Substitutions in a nanobody against a Nitrobacteraceae toxin

The target is a toxin from Nitrobacteraceae.

Target sequence: MANRFRKTPQADLDLDSIWEFIASDSVPAAEKQIGRFGEIFEMLMENPLAGRERRELRADLRSFSVGNYIIFYVPLPDGVEIIRIMHGRQDIGSDDMQ

Starting nanobody sequence: EVQLVESGGGLVQPGGSLRLSCAASGFTGTIKFVGWFRQAPGQEREFVALIWISGDENDYSDSAKGRFTISRDNAKNTVYLQMNSLKPEDTGVYFCAASSLEYVGGRYVYRLYWGQGTQVTVSS

In silico complex, binder last:
Amino acid sequence: MANRFRKTPQADLDLDSIWEFIASDSVPAAEKQIGRFGEIFEMLMENPLAGRERRELRADLRSFSVGNYIIFYVPLPDGVEIIRIMHGRQDIGSDDMQ
Amino acid sequence: EVQLVESGGGLVQPGGSLRLSCAASGFTGTIKFVGWFRQAPGQEREFVALIWISGDENDYSDSAKGRFTISRDNAKNTVYLQMNSLKPEDTGVYFCAASSLEYVGGRYVYRLYWGQGTQVTVSS
């Protein structure tokens, strides 16, 4: 049984927005950052509890920081679901974590 | 063959320090990051620290930040975890892990490799 991850529709939009924002200055930098998210998704699939608990935002939510960005996810029986990817300087609240 | 070999674990008193080493060899792909994870008995493996090979950027768990430092020696293909101000809750088996981008079957894939682990015990 292979572990897996999936992304919410909003997480996919977050990735697109982050790519577009970085790529306006440097396409190579955008590709590097998106690649790093993907590598961390692979790690989280195998280690769903590696991130820190974010119970103040949502009871089952965890987060993992990658540079200036924060990956928000929930563990699943066979992997993880990526909920959001947000810049650390954004105002992050419970209503962001659907 | 790919190998990650941890060393430097041991028994230390609270407040003490240890330096863990992870020596990597046998990789055919491009290593993207090397990191440290730990597992206490009866618990899931948790993230401690990682270093991105491109750019020498680091990420830490909240429990490690300010106390632990990850670094690398490119000449020796070795990654270190300097652990200071150790607490009993840091006790566990510490694993080195490396993410590698490899060309397999006509396409690039990420592979995650794990070492055997080294025991760290913080106790008076």
């Amino acid at each position: 049984m292979a572990n897996r991850f999936r992304k919410t529709p909003q997480a996919d939009l977050d990735l697109d927005s982050i790519w577009e924002f970085i790529a306006s200055d440097s396409v190579p930098a955008a590709e590097k950052q998106i690649g790093r998210f993907g590598e961390i998704f692979e790690m989280l699939m195998e280690n769903p509890l590696a991130g820190r608990e974010r119970r103040e935002l949502r009871a089952d939510l965890r987060s993992f920081s990658v540079g200036n960005y924060i990956i928000f996810y929930v563990p699943l029986p066979d992997g993880v679901e990526i909920i959001r990817i947000m810049h650390g300087r954004q105002d992050i609240g419970s209503d962001d974590m659907q | 063959e790919v190998q990650l070999v941890e060393s430097g674990g041991g028994l230390v008193q609270p407040g003490g320090s240890l330096r863990l080493s992870c020596a990597a060899s046998g990789f055919t792909g491009t290593i993207k990051f090397v990191g440290w994870f730990r597992q206490a008995p009866g618990q899931e493996r948790e993230f401690v620290a990682l270093i991105w090979i491109s750019g020498d950027e680091n990420d830490y768990s909240d429990s490690a930040k300010g106390r632990f430092t990850i670094s690398r020696d490119n000449a020796k293909n070795t990654v270190y975890l300097q652990m200071n101000s150790l607490k009993p809750e840091d006790t566990g088996v510490y694993f080195c892990a490396a993410s590698s981008l490899e060309y397999v079957g006509g396409r690039y894939v990420y592979r995650l490799y794990w070492g055997q682990g080294t025991q760290v015990t913080v106790s008076s």

All structures and effects on binding described here are computed predictions, not measured results.

Trial 1. The E57D variant is built from the starting design, the first template, by shortening a CDR2 glutamate that forms a salt bridge with target Arg36. It is predicted to be the stronger binder and becomes the template. Asp57 keeps the same bridge, so the contacts alone do not explain the gain; a shorter side chain may give up less freedom on pairing.

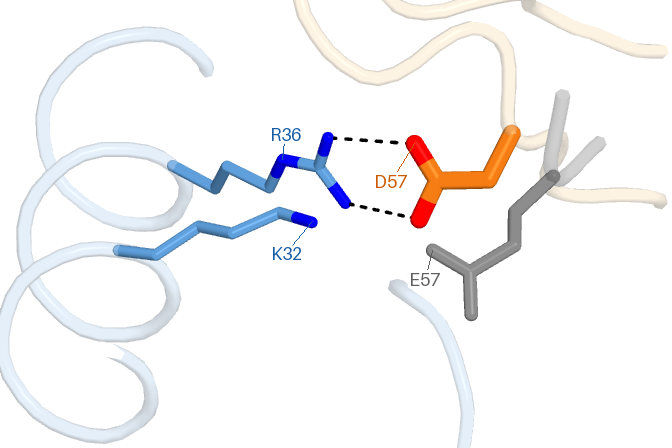
E57D beside target Lys32 and Arg36, with the old side chain in gray, the new one in orange and target residues in blue. In every panel, a dashed line is a polar contact in that particular model; the discussion ignores those that don't recur across predictions.

Trial 2. L112K puts lysine in place of a CDR3 leucine that rests against target Met43. Binding is expected to be far weaker than the template's. The variant has no reliable bound structure, but a likely cost is the placement of a charge against nonpolar methionine.

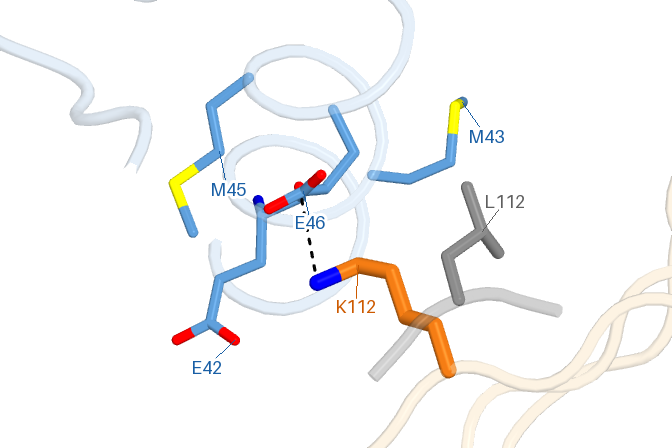
L112K with target Glu42, Met43, Met45 and Glu46.

Trial 3. F33Y adds a hydroxyl to a CDR1 ring that lies against target Glu39, Ile40 and Met43. The substitution renders the binder much less potent in the prediction. Its placement on the target becomes uncertain, perhaps because the site offers the hydroxyl neither room nor a suitably placed partner.

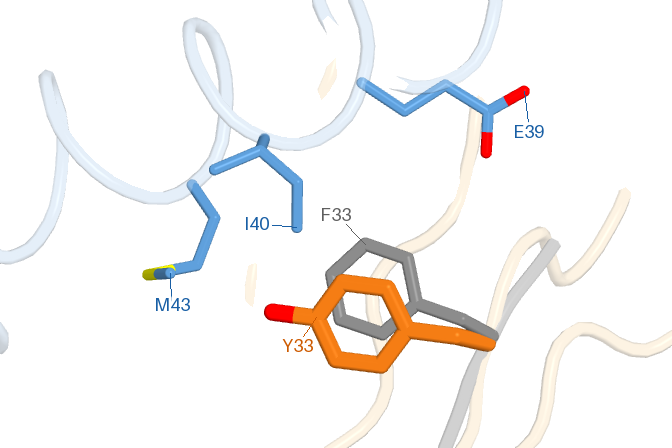
F33Y, laid onto the template's pose, with target Glu39, Ile40 and Met43.

Trial 4. L112Y exchanges the leucine on target Met43 for tyrosine. Swapping it in is predicted to leave an about equally good binder, and the template keeps leucine. Tyr112 contacts target Glu42, Met43 and Glu46 and hydrogen-bonds to the backbone of Glu39 and Met43. The position seems to accept a larger uncharged group, though the cost of taking the hydroxyl out of water may cancel the added contacts.

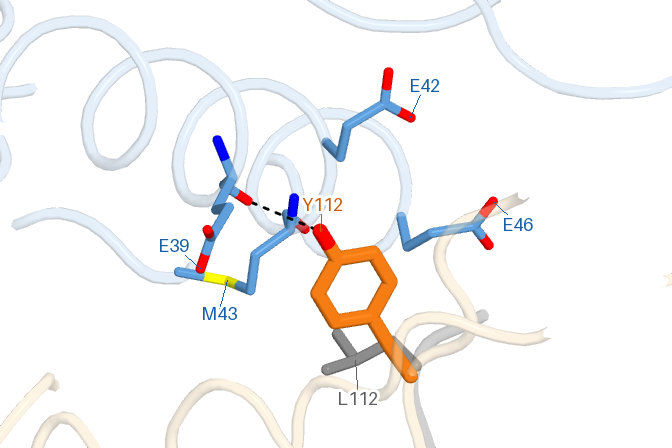
L112Y with target Glu39, Glu42, Met43 and Glu46.

Trial 5. The W52L variant replaces the CDR2 tryptophan that spans target Arg36, Glu39 and Ile40. It is modelled as by far the weaker binder. No dependable binding arrangement emerges, and leucine is probably too small to cover the stretch of helix on which the flat indole lies.

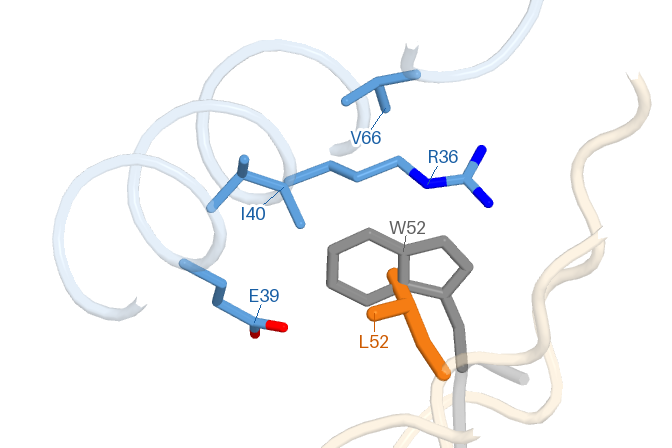
W52L with target Arg36, Glu39, Ile40 and Val66.

Trial 6. G55W installs tryptophan at a CDR2 glycine that only grazes target Arg36. For this variant, binding is expected to be weaker than the template's. The new contacts cannot be assigned with confidence. The ring may crowd the interface, or the loop may need a backbone shape that glycine adopts most easily.

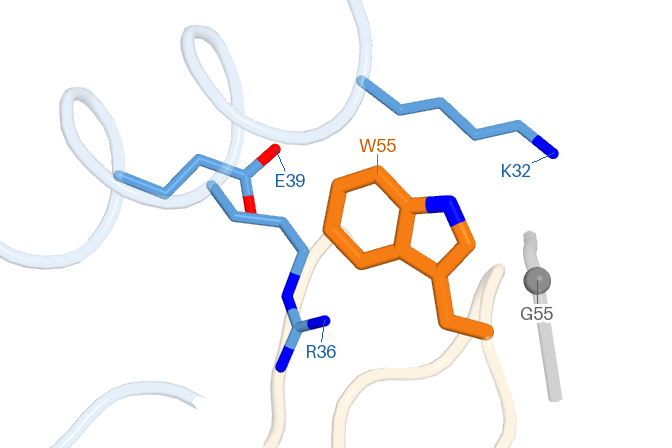
G55W with target Lys32, Arg36 and Glu39.

Trial 7. W52Q/Y110H alters both Trp52, which covers target Arg36, Glu39 and Ile40, and Tyr110 of CDR3, which meets target Glu39 and Glu42. Together the substitutions make predicted binding much less potent, with no well-defined complex. Trading large aromatic faces for smaller, more polar groups plausibly removes packing around target Glu39, although the loss cannot be divided between the two.

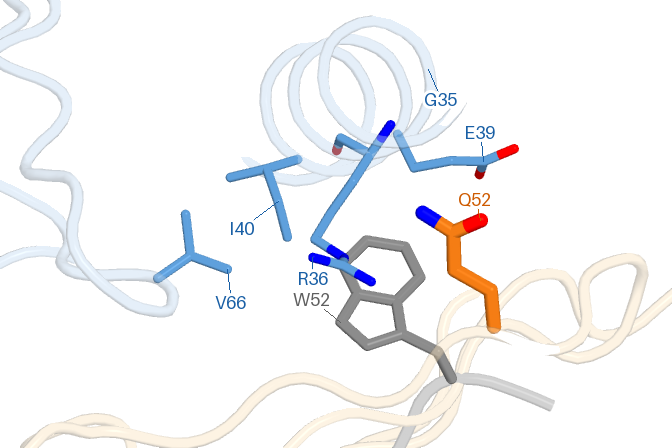
The W52Q substitution with target Gly35, Arg36, Glu39, Ile40 and Val66.

Trial 8. W52Y offers a smaller aromatic ring where tryptophan lies over target Arg36, Glu39 and Ile40. The swap is expected to leave a weaker binder, and its bound position is unresolved. The loss is milder than with leucine, which suggests that a flat ring supplies part of what is needed and the full indole supplies more.

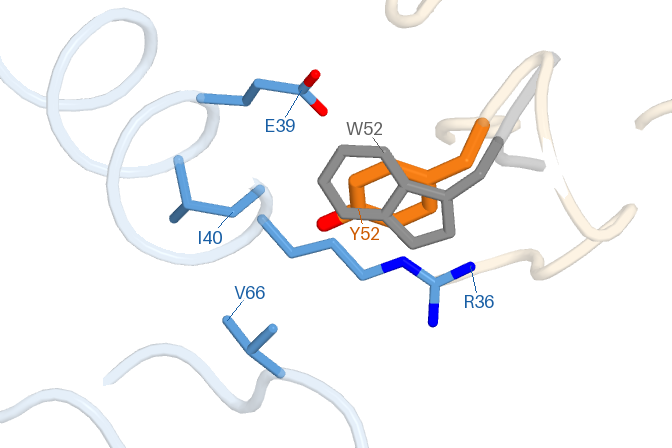
W52Y with target Arg36, Glu39, Ile40 and Val66.

Trial 9. The S54E variant changes a CDR2 serine that has no persistent target contact in the template. It is computed to be the stronger binder and is carried forward. Glu54 hydrogen-bonds through its backbone to target Arg36, as Ser54 does in the starting design. No salt bridge appears, so the carboxylate may help by settling the loop or by attracting the arginine from a distance.

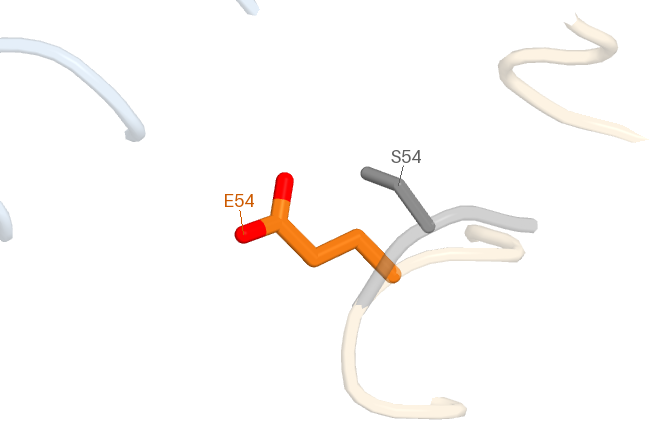
S54E, with no target residue near enough to be drawn.

Trial 10. S99D places aspartate at a CDR3 serine that hydrogen-bonds to target Glu39. Expected binding falls below the template's. Asp99 brings its negative charge close to that of the same glutamate, so a favorable polar contact probably gives way to repulsion.

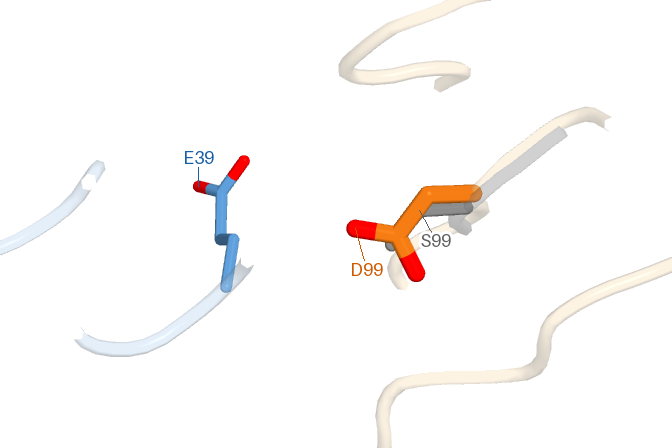
S99D with target Glu39.

Trial 11. N58T/V109E changes Asn58 in CDR2 and Val109 in CDR3, neither of which consistently touches the target. The pair renders the binder more potent in the prediction, and both substitutions enter the template. Thr58 and Glu109 also lack lasting target contacts, leaving the gain unexplained. An effect on loop shape or overall charge is possible, but neither substitution can be credited alone.

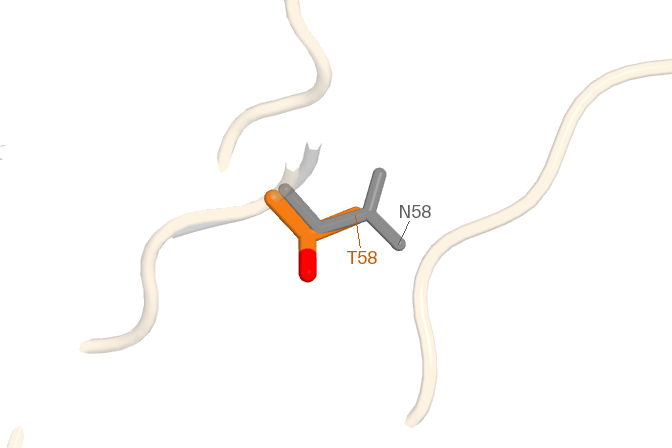
The N58T substitution, with no target residue near enough to be drawn.

Trial 12. D59L removes a CDR2 aspartate that leans on target Val66 and hydrogen-bonds to the backbone of target Gly67. Swapping in leucine is predicted to weaken binding. Leu59 meets target Phe64 instead. Among other shifts, binder Trp52 trades packing for a hydrogen bond at target Glu39, binder Phe47 loses its backbone bond with target Ala50, and binder Asp62 stops packing against target Arg52. The aspartate's hydrogen bond, which a leucine side chain cannot make, may hold the wider interface in register.

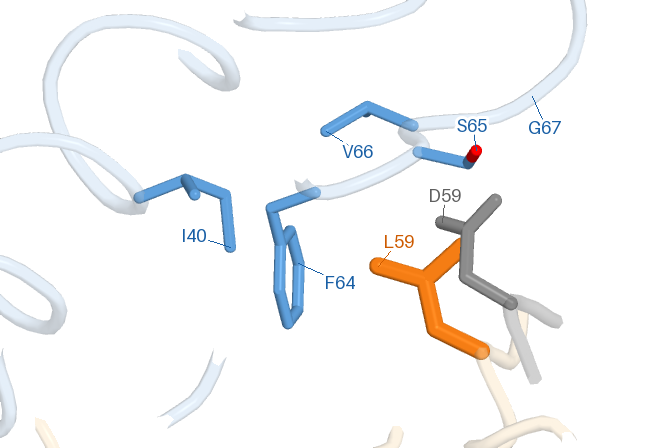
D59L with target Ile40, Phe64, Ser65, Val66 and Gly67.

Trial 13. The F33L variant is built from a template in which Phe33 sits against target Met43. It is modelled as much the weaker binder. Leu33 only brushes target Glu39 and Ile40, and the backbone bond between binder Phe47 and target Ala50 is lost. Taken with F33Y, this suggests a closely fitted site that leucine underfills and that does not tolerate a hydroxyl.

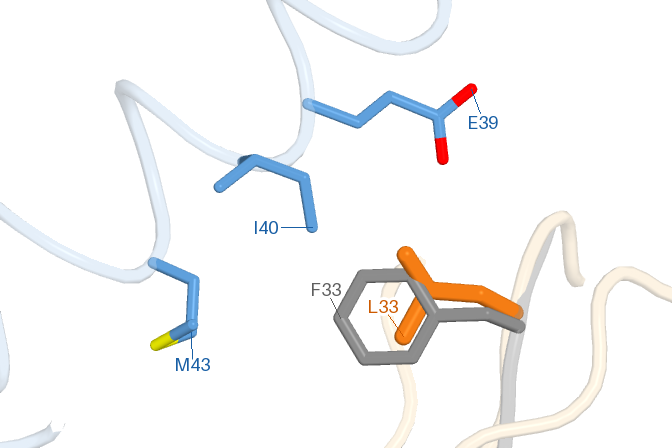
F33L with target Glu39, Ile40 and Met43.

Trial 14. D57Q puts a neutral amide where aspartate packs against target Arg36 and pairs with its charge. Binding is expected to be weaker than the template's. Gln57 still reaches the arginine with a hydrogen bond, which is apparently an incomplete replacement for the salt bridge.

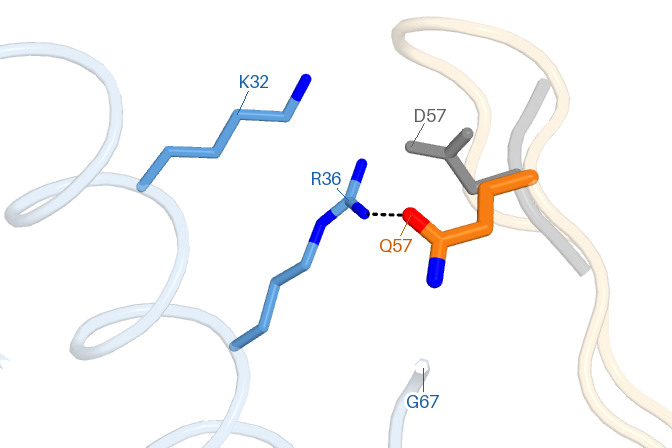
D57Q with target Lys32, Arg36 and Gly67.

Trial 15. K32N/W52Y changes the binder's own Lys32, a CDR1 residue resting on target Glu39, along with Trp52 over target Arg36, Glu39 and Ile40. The combination is predicted to render the binder far less potent, and no trustworthy complex results. W52Y alone costs less, hinting that the lysine matters too, although that comparison involves an earlier template.

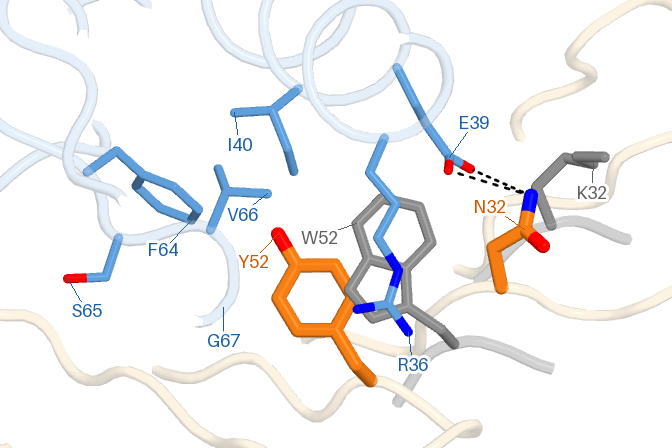
K32N/W52Y with target Arg36, Glu39, Ile40, Phe64, Ser65, Val66 and Gly67.

Trial 16. S99L replaces a serine that, in the present template, makes only glancing contact with target Glu39. Swapping in leucine is expected to give a stronger binder, and the variant becomes the template. Leu99 packs against that glutamate, and binder Phe33 gains contact with target Ile40. Glutamate has a nonpolar stem beneath its charged tip, and leucine may cover it without the repulsion that aspartate brings.

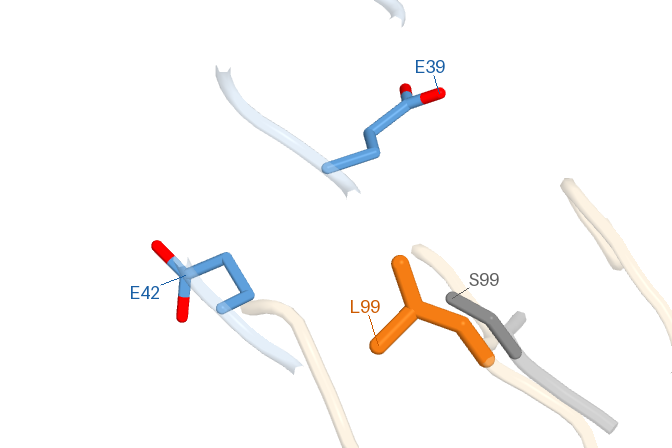
S99L with target Glu39 and Glu42.

Trial 17. The K32Y variant replaces binder Lys32, which now both lies along target Glu39 and forms a salt bridge with it. It is computed to be the weaker binder. Tyr32 keeps the packing but not the bridge, while binder Tyr110 loses its hydrogen bond to target Glu39 and binder Phe33 parts from target Ile40. The positive charge seems to matter, perhaps also by positioning the glutamate for its other partners.

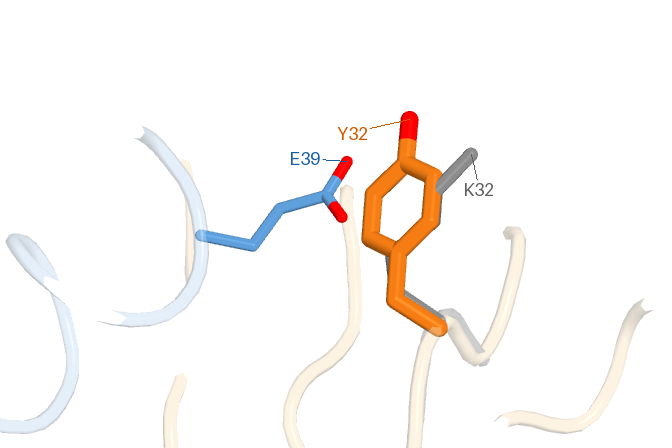
K32Y with target Glu39.

Trial 18. D57H puts histidine at an aspartate that now forms salt bridges with target Lys32 and Arg36 and rests against the arginine. Binding is expected to be weaker than the template's. His57 retains only the packing, and binder Phe33 gains contact with target Glu39. A largely neutral ring presumably cannot replace the lost charge pairing.

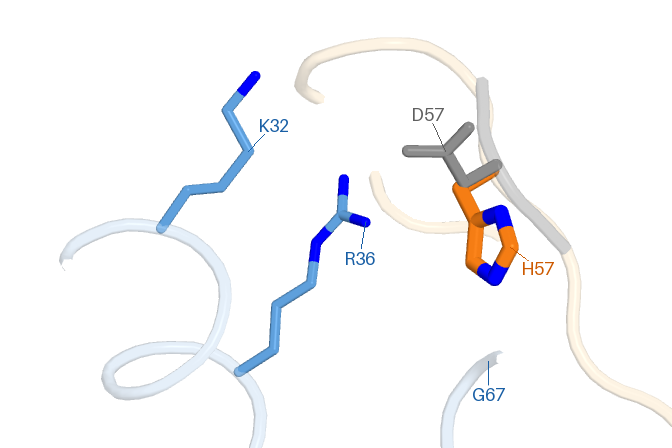
D57H with target Lys32, Arg36 and Gly67.

Trial 19. D57L exchanges the same aspartate, paired with target Lys32 and Arg36, for a nonpolar residue of similar shape. It renders the binder less potent in the prediction. Leu57 lies against the arginine without any salt bridge. Binder Phe33 and Leu99 gain contact with target Glu39 and Glu42 respectively, and binder Glu44 pairs with target Arg62, but these additions apparently fail to offset the missing charge.

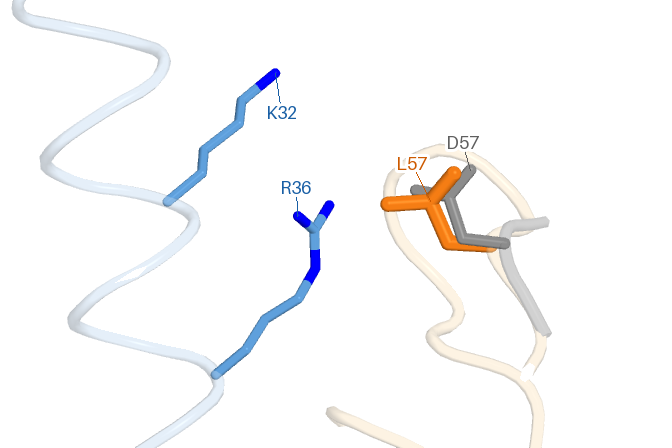
D57L with target Lys32 and Arg36.

The best design overall is the template from trial 16. It carries S54E/E57D/N58T/S99L/V109E and is predicted to bind far more strongly than the starting nanobody.

Final sequence: EVQLVESGGGLVQPGGSLRLSCAASGFTGTIKFVGWFRQAPGQEREFVALIWIEGDDTDYSDSAKGRFTISRDNAKNTVYLQMNSLKPEDTGVYFCAALSLEYVGGRYEYRLYWGQGTQVTVSS

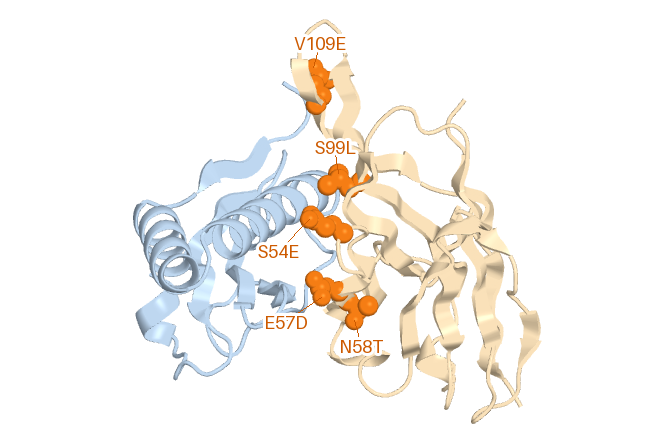
The whole final complex, with the target in pale blue, the binder in pale orange and the side chains that differ from the start as orange spheres.

The predictions favor a binder that covers the target helix from Lys32 to Glu46 with closely fitting side chains and matches its charges locally. At the basic end, target Lys32 and Arg36 are best met by aspartate at binder position 57, ahead of glutamate and of glutamine, histidine or leucine, with glutamate favored nearby at 54. Around target Glu39, the preferred binder residues are lysine at 32 for charge pairing and leucine at 99 for packing. Binder Tyr110 also engages this glutamate, though it is never varied alone.

Along the same helix, the predictions strongly favor tryptophan at binder position 52 and phenylalanine at 33, while 112 accepts leucine or tyrosine against target Met43. Beyond the helix, they favor binder Asp59 for its bond to the backbone of target Gly67, and binder Thr58 and Glu109 as a pair. The framework also contributes contacts, notably binder Phe37 on target Met43 and Ala50, Phe47 on target Ala50 and Phe64, and Asp62 on target Arg52, but these positions are untested. The binder changes to avoid, by these predictions, are a smaller side chain at 52, leucine or tyrosine at 33, tryptophan at 55, lysine at 112, aspartate at 99, and loss of the charged side chain at 32, 57 or 59.